# Designing a minibinder against a NUDIX hydrolase

The target is a predicted NTP pyrophosphohydrolase of the NUDIX family from Hyphomicrobiales.

Target sequence: MFEMLYERWLDRSMLRSESPSVVQSGAMPYTVVDGEVVFLLITSRRSGRWIFPKGAPMEGLTPWQTAKQEALEEAGVVGEVETMPIGSYRTVKRGLRTRVVEVEVYPLKVTEQHEEWQESGQRYRHWAILPEVKRLITDKPIAELAVRLEQKVRGRLSADRSRTAADGQAARAPRSK

Starting binder sequence: MRRDFFGIDKRELLELYEEARRRSKNRSQLFAIEALRDMIDNADIFGDDNDTYEFLFRVLARVLAER

Structure prediction before any mutation:
């Protein structure tokens, strides 16, 4: 407990004082169930923390193509990835040298889920509504991006419903002239 | 066994899920319903999450009422 709080303090100090040395790409996989947004989470391999799929740049791929590939490899899902990120977050990556990493996060609307995939058995995979995402993901910047995605998708669904209602009303509207 | 919103437990949610899955009419609807299976399976692993149980019951009941 105390050691984990100290490590958390050190990580925050590094985030304040270090520029990111590596930019990674992440996917935020989601689907819409009965008009509501549901997110796909995975556990990290080392610490077992709940995260979204992410990884280093892949040769020959754009950042959003990398995000899509990471979702396939780490979470076993395929879908339609957006080319503009919903946002980014910074994290500290430990290894031979500890460094600050920035992760650009791309929404991915899942259309297919595989029962066996490259990293199955190494990571848990779990579909979650936003309140559960906020509870499971302890890194607040990551949870904030999920809030933004949910708001964006809800706005699209509301606009579609308004457009459909207006089209129906226009079809019945009296002629002005 | 955990009890949830309206006294529904995991077994009851699975029964609603199976009926909703049987009624699915296209691949997109089927995929959306099958994502709920993972949430049902994990409902009692990640602690007491009445929001998740409430969501599951509400969605499944709505899908089943659409006939």
């Amino acid at each position: 407990m105390f050691e984990m709080l100290y490590e958390r303090w050190l990580d925050r100090s590094m985030l304040r004082s270090e520029s990111p040395s590596v930019v990674q790409s992440g996917a935020m996989p989601y689907t819409v169930v009965d008009g509501e947004v549901v997110f796909l989470l995975i556990t990290s391999r080392r610490s077992g923390r709940w995260i979204f799929p992410k990884g280093a740049p892949m040769e020959g791929l754009t950042p959003w193509q990398t995000a899509k590939q990471e979702a396939l490899e780490e979470a076993g899902v395929v879908g339609e990835v957006e080319t503009m990120p919903i946002g980014s977050y910074r994290t500290v990556k430990r290894g031979l040298r500890t460094r600050v990493v920035e992760v650009e996060v791309y929404p991915l609307k899942v259309t297919e889920q595989h029962e066996e995939w490259q990293e199955s058995g190494q990571r848990y995979r779990h579909w979650a509504i936003l309140p559960e995402v906020k509870r499971l993901i302890t890194d607040k910047p990551i949870a904030e991006l999920a809030v933004r995605l949910e708001q964006k998708v809800r706005g699209r669904l509301s606009a579609d419903r308004s457009r459909t209602a207006a089209d129906g009303q226009a079809a019945r509207a009296p002629r002005s002239k | 066994m955990r009890r949830d919103f309206f006294g529904i437990d995991k077994r009851e949610l699975l029964e609603l899920y199976e009926e909703a899955r049987r009624r699915s009419k296209n691949r997109s609807q089927l995929f959306a319903i099958e994502a709920l299976r993972d949430m049902i399976d994990n409902a009692d692993i990640f602690g007491d999450d009445n929001d998740t149980y409430e969501f599951l019951f509400r969605v499944l009941a709505r899908v089943l009422a659409e006939r």

All structures and binding outcomes here are computed predictions, and none has been tested by experiment.

## Helices 2 and 3 of the binder

Would the binder bind better or worse after Q29A? Neither: predicted binding is about the same. Position 29, on the binder's helix 2, makes no lasting contact with the target as either glutamine or alanine. The starting sequence remains the best design so far.

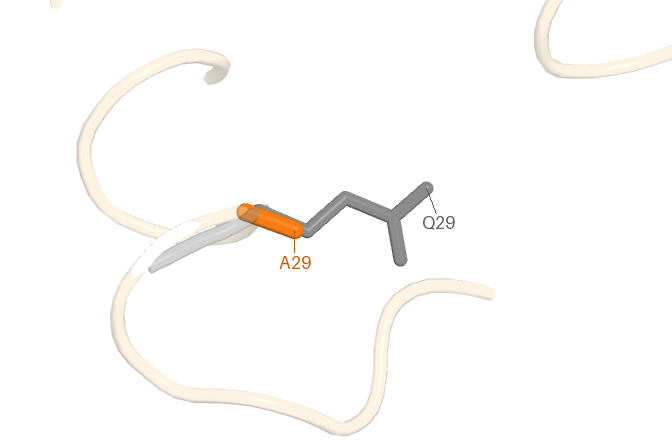
Q29A is shown with no target residue near enough to draw; close-ups colour the old side chain gray, the new one orange and target residues blue. In every panel, a dashed line is a polar contact in that particular model; the discussion ignores those that don't recur across predictions.

Is R62V a favourable change for binding? No, it is predicted to be unfavourable. Arg62, on the binder's helix 3, rests against the target's Asp34 and forms a salt bridge with it. The mutant cannot be placed reliably on the target, plausibly because a short, uncharged valine cannot replace that pairing. Arg62 stays.

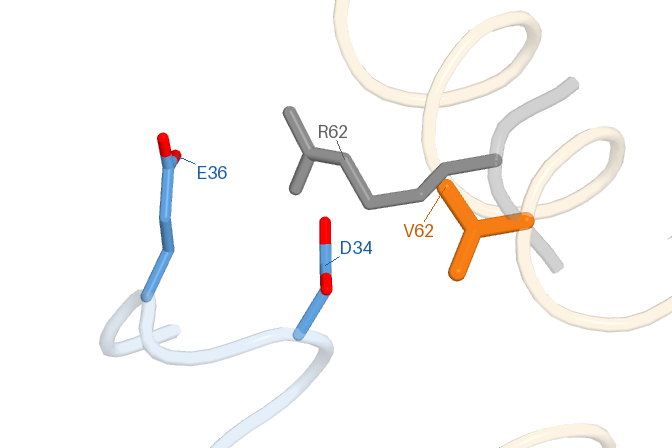
R62V is shown with the target's Asp34 and Glu36.

How would you characterise binding after A35W/D51E/R62N? It is impaired in the model. Beforehand, the binder's Ala35 lies against the target's Trp127, Asp51 grazes the target's Ile129 and Pro131, and Arg62 makes its salt bridge. No dependable bound arrangement emerges afterwards. Crowding by tryptophan or loss of the positive charge could contribute, but the substitutions cannot be judged separately, and none is kept.

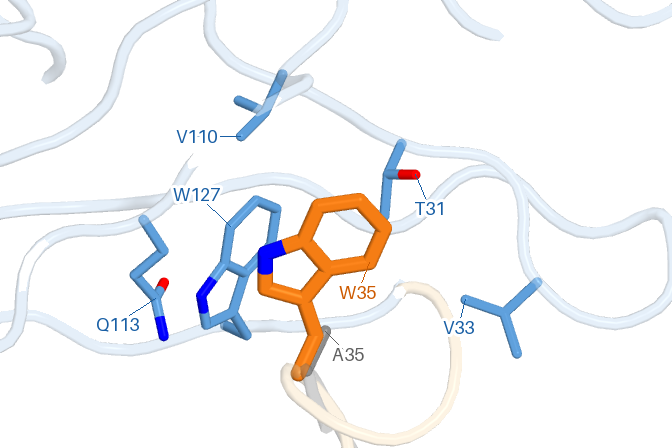
A35W is shown with the target's Thr31, Val33, Val110, Gln113 and Trp127.

What consequence does A35L have for binding? Predicted binding becomes stronger. Like alanine, leucine meets the target's Trp127, and its larger nonpolar side chain probably covers the ring more fully. The binder's Met39 also reaches the target's Val38, while its Leu36 and Asp38 draw away from the target's Val33 and Trp127, respectively. This mutant becomes the best design so far, and so the new basis for substitutions and comparisons.

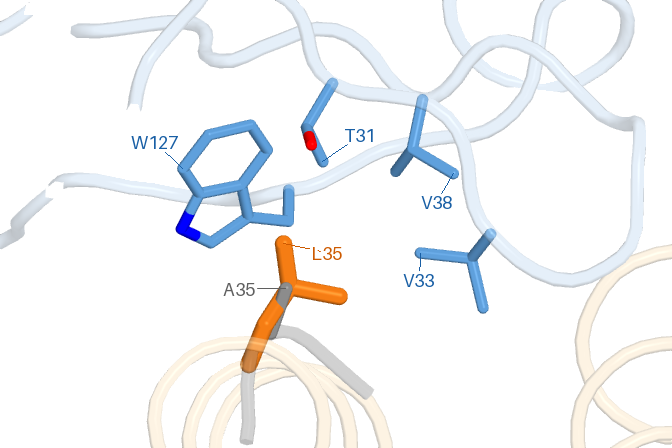
A35L is shown with the target's Thr31, Val33, Val38 and Trp127.

## The binder's loop and its flanking helices

Is binding preserved in the D38N/F46Y/R62E mutant? No, it is predicted to fall sharply. The binder's Asp38 hydrogen-bonds to the target's Gln113, whereas Asn38 bonds to the target backbone at Arg125 and Trp127. In the binder's loop, Tyr46 keeps phenylalanine's contacts with the target's Trp50 and His126 but loses that with Tyr124. Glu62 replaces the salt bridge with a like charge beside the target's Asp34. Repulsion is a reasonable suspect, though it is not isolated here, and the mutant is set aside.

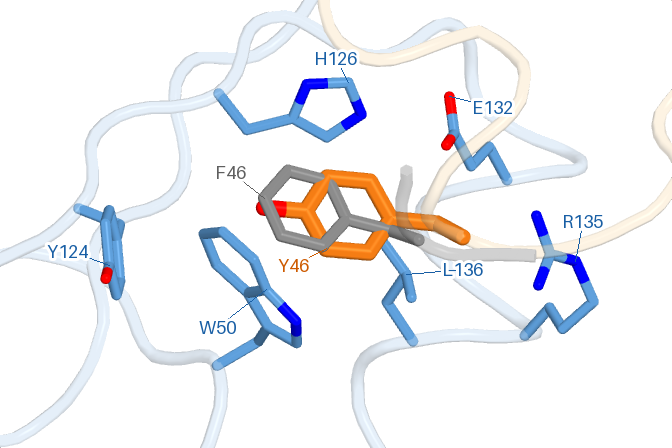
F46Y is shown with target residues including Trp50, Tyr124, His126 and Arg135.

Would binding be better or worse after R62Y? Worse, according to the prediction. Tyrosine still lies against the target's Asp34 but cannot form a salt bridge, and the binder's Asn42 loses its packing against the target's His126. Contact alone seems insufficient at position 62, which suggests that the positive charge matters. Arginine is retained.

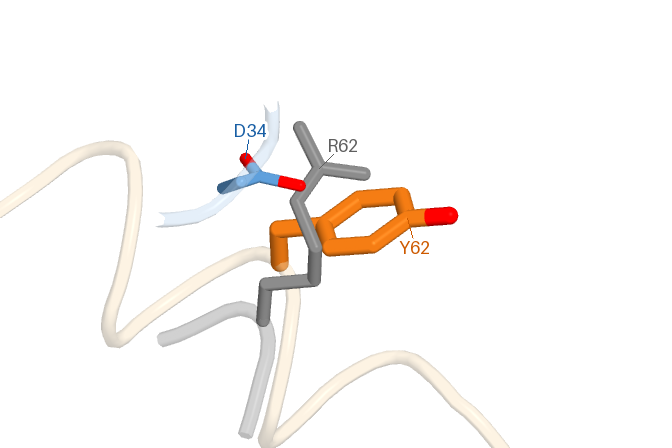
R62Y is shown with the target's Asp34.

Could you say whether F46P favours binding? It is computed to be unfavourable. The binder's Phe46 nestles among the target's Trp50, Tyr124 and His126, and its backbone hydrogen-bonds to the target's Arg135. Proline gives these up and only brushes the target's Leu136. The hydrogen bond from the binder's Asn42 to the target's His126 also disappears. Proline is not adopted.

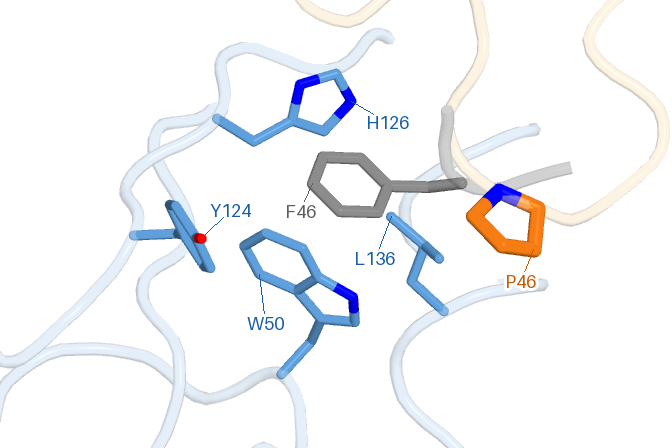
F46P is shown with the target's Trp50, Tyr124, His126 and Leu136.

How would you describe the outcome of F46A? Modelled binding is impaired. Alanine settles against the target's Leu136, but the aromatic contacts and the same hydrogen bonds are again lost. Since alanine lacks proline's backbone restrictions, the missing ring is the likelier common cause. The binder keeps Phe46.

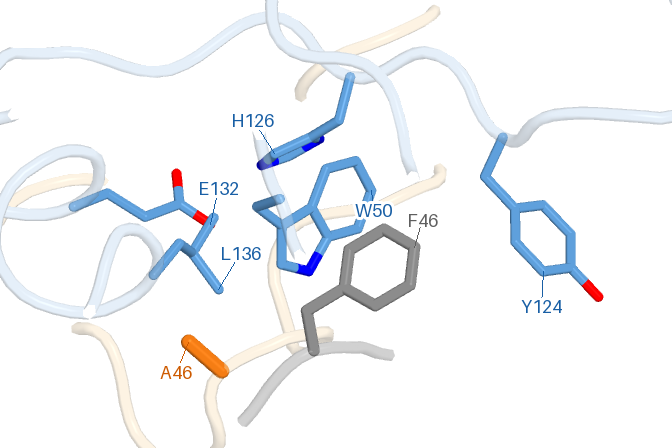
F46A is shown with target residues including Trp50, Tyr124, His126 and Leu136.

What does F55I do to binding? Predicted binding becomes much weaker. Phe55, on the binder's helix 3, spans the target's Val33, Glu36, Val38 and Ile129. Isoleucine misses the target's Val38, as does the binder's Met39, and the binder's Asn42 lets go of the target's His126. New contacts, including a salt bridge from the binder's Asp38 to the target's Arg125, do not compensate. The broad ring probably fills this largely nonpolar patch better, and it stays.

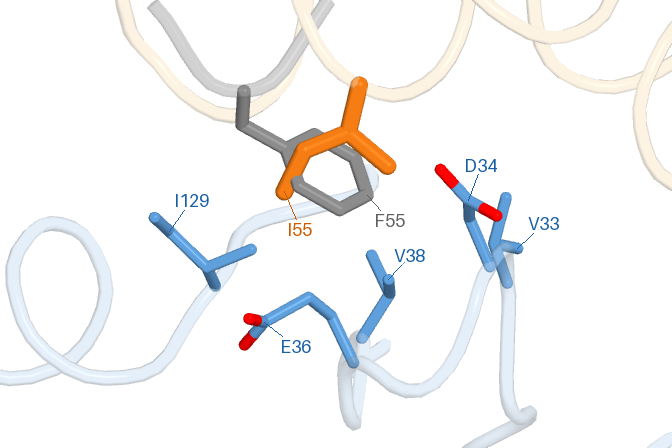
F55I is shown with the target's Val33, Asp34, Glu36, Val38 and Ile129.

Does the D38Y mutant preserve binding? No, computed binding is greatly reduced. The binder's Asp38 hydrogen-bonds to the target's Gln113, whereas tyrosine leaves the model without a trustworthy placement. The ring may be too bulky here, but there are no reliable contacts to confirm this. Aspartate remains.

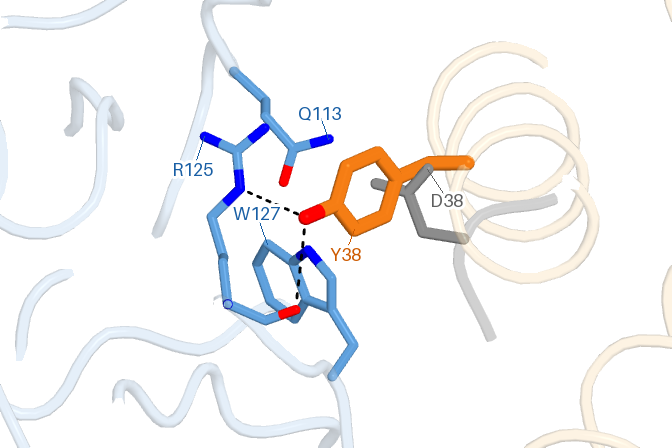
D38Y is shown with the target's Gln113, Arg125 and Trp127.

Would the binder fare better or worse with M39F/N42Q/D49Q? Far worse, the model predicts. Phe39 adds the target's Ala128 to methionine's partners, Val38 and Trp127. Gln42 keeps the hydrogen bond to the target's His126 and adds another to the target backbone at Arg125. Gln49, however, loses aspartate's salt bridge to the target's Arg135, and the binder's Thr52 no longer bonds to the target's Glu132. These losses may outweigh the gains, but no single substitution can be blamed. All are dropped.

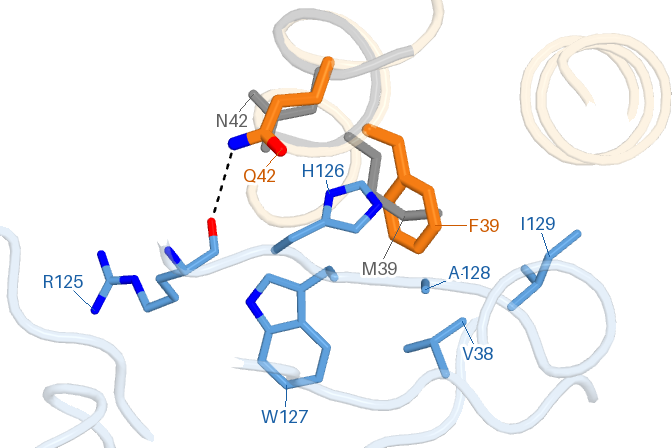
M39F/N42Q is shown with target residues including Val38, Arg125, His126, Trp127 and Ala128.

## Around the target's Val33

Is V59Y a favourable substitution? No, it is expected to weaken binding. Val59, on the binder's helix 3, touches the target's Val33 and Asp34, and so does tyrosine. The binder's Phe31 loses touch with the target's Gln113, but the contacts offer no clear explanation. Tyrosine may simply be too large for the space, and it is not kept.

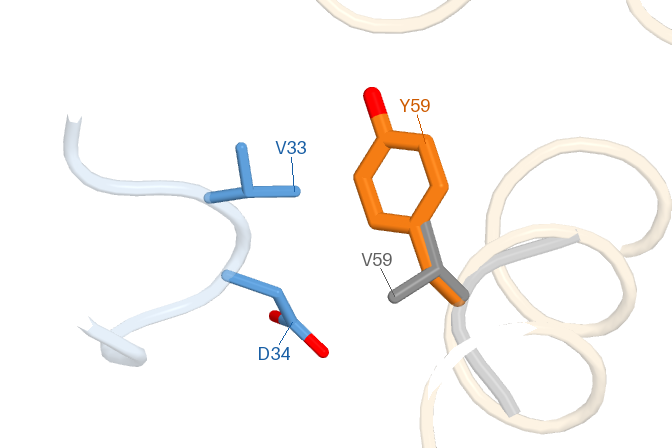
V59Y is shown with the target's Val33 and Asp34.

How would you characterise the effect of V59A? Predicted binding improves. Alanine touches the target's Asp34 but not Val33, which the binder's Leu36 now reaches again. The binder's Phe31 parts from the target's Gln113 here too, so that loss alone is unlikely to explain the tyrosine result. A small residue at position 59 may let the helices seat more comfortably. V59A joins A35L in the best design so far.

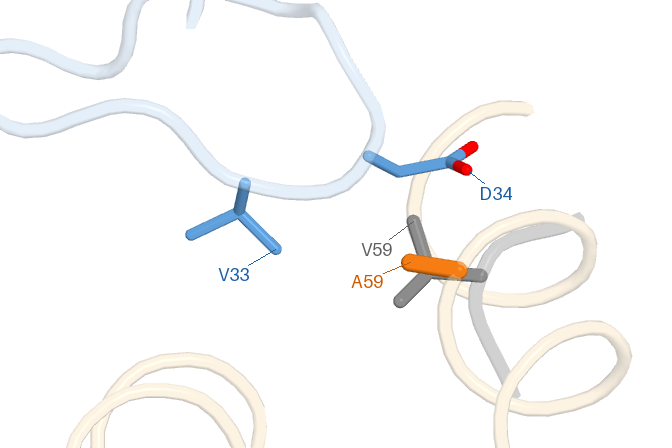
V59A is shown with the target's Val33 and Asp34.

What consequence does S28E/L35I/A43V have? Modelled binding becomes stronger. Binder positions 28 and 43 have no persistent target contact before or after, while Ile35 keeps the target's Trp127 and adds its Val33. The binder's Glu34 gains a hydrogen bond to the target's Gln113, though near the like charge of the target's Glu115, and the binder's Phe31 leaves the target's Thr31. Isoleucine's branching may suit the site, but the credit belongs to the set, which is carried forward whole.

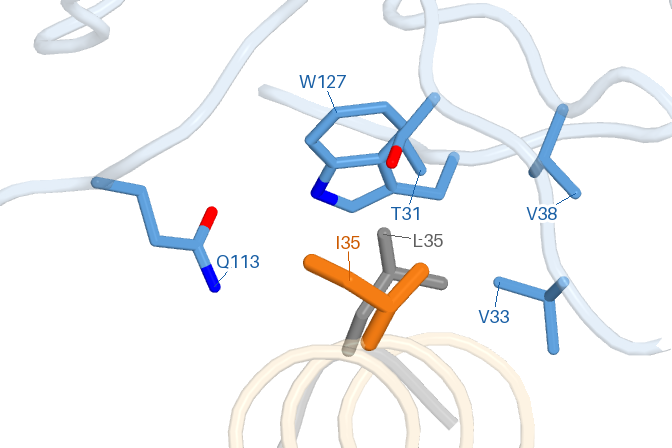
L35I is shown with the target's Thr31, Val33, Val38, Gln113 and Trp127.

## The target's strands and neighbouring helix

Is binding preserved with F31V? No, it is predicted to decline. The binder's Phe31 lies along the target strand formed by Val110, Thr111 and Glu112, of which valine only skims Thr111. The binder's Ala32 and Glu34 also lose their respective contacts with the target's Val33 and Gln113. The ring's reach seems to steady this part of helix 2, and phenylalanine stays.

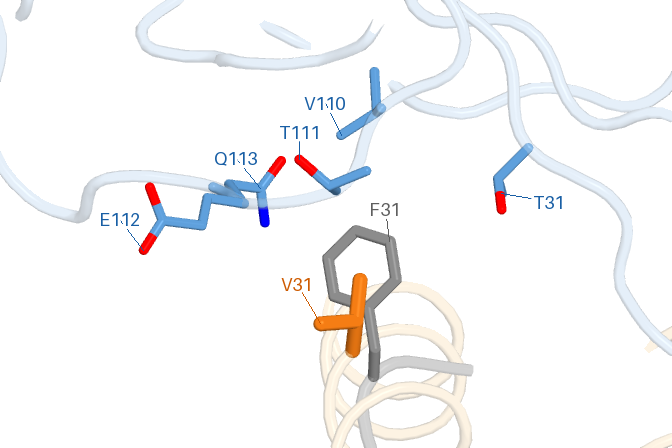
F31V is shown with target residues including Val110, Thr111, Glu112 and Gln113.

Would the binder hold the target more or less tightly after A32H/I35K/N42Y? Much less tightly, by prediction. In the best design so far, Ala32 meets the target's Val33, Ile35 meets its Val33 and Trp127, and Asn42 hydrogen-bonds to its His126. The mutant has no convincing bound structure. A charge on the nonpolar patch or the added bulk of the rings could be responsible, and none of the substitutions is retained.

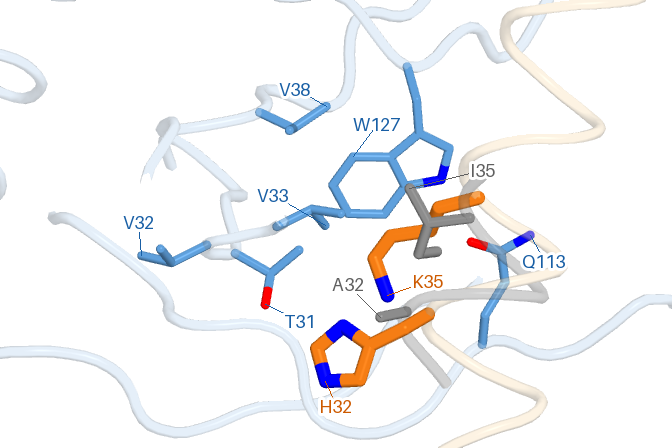
A32H/I35K is shown with target residues including Thr31, Val33, Val38 and Trp127.

Could M39H be a favourable change? No, it is computed to be strongly unfavourable. The binder's Met39 fits against the target's Val38 and Trp127. Histidine trades that packing for a hydrogen bond to the target backbone at Trp127. The binder shifts, rearranging the contacts of its Phe31 and breaking the hydrogen bond from its Glu34 to the target's Gln113. A flexible, nonpolar chain appears to suit this spot better, and methionine remains.

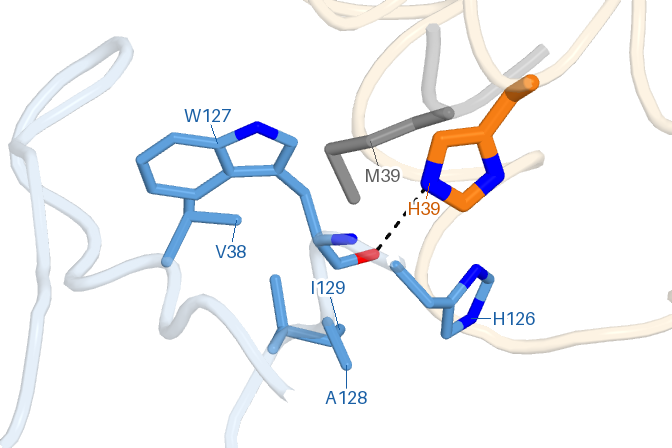
M39H is shown with the target's Val38, His126, Trp127, Ala128 and Ile129.

How would you describe binding after D48Y/D49S/R62L? It is impaired in the prediction. Asp48 only grazes the target's Arg135, whereas Tyr48 leans on the target's His126. Ser49 and Leu62, however, forfeit the salt bridges to the target's Arg135 and Asp34, and the binder's Ile35, Met39 and Phe46 each lose some packing. The missing charge pairs are a plausible cause, although the effects cannot be separated. The mutant is discarded.

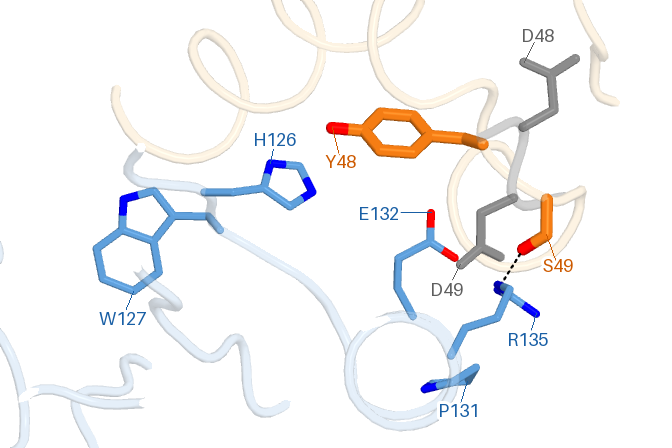
D48Y/D49S is shown with target residues including His126, Glu132 and Arg135.

## The whole interface

The best design overall carries S28E/A35I/A43V/V59A relative to the start. It is predicted to bind far better than the starting binder, and its interface is modelled with confidence.

Final binder sequence: MRRDFFGIDKRELLELYEEARRRSKNREQLFAIEILRDMIDNVDIFGDDNDTYEFLFRALARVLAER

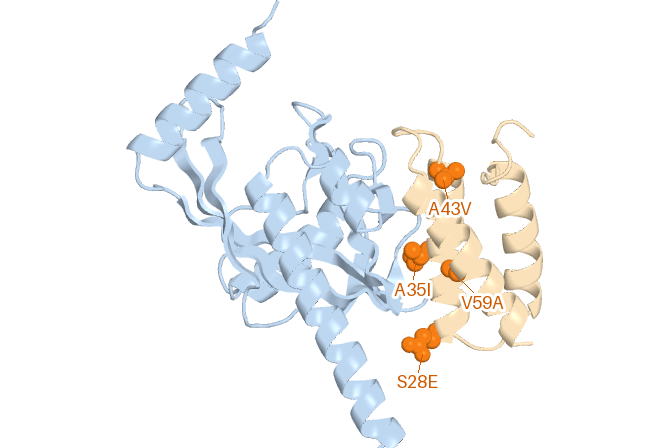
The final complex is shown with the target in pale blue, the binder in pale orange and the side chains that differ from the start as orange spheres.

The predictions favour a nonpolar centre over the target's Val33, Val38, Trp127 and Ile129. On the binder, that means leucine or isoleucine at 35, flexible methionine at 39 and phenylalanine at 55, with a small alanine at 59. They also favour phenylalanine at 31, along the target strand from Val110 to Glu112, and at 46, among the target's Trp50, Tyr124 and His126.

Around that centre, the favoured design pairs charges and polar groups. Its Arg58 and Arg62 form salt bridges with the target's Asp34, and its Asp49 with the target's Arg135. Its Glu34 and Asp38 hydrogen-bond to the target's Gln113, and its Asn42 to the target's His126. Of these binder residues, only Arg62 and Asp38 are supported by single substitutions.

The predictions argue against shrinking the binder's rings at 31, 46 or 55, placing tyrosine at 38 or 59, putting histidine at 39, or removing the positive charge at 62.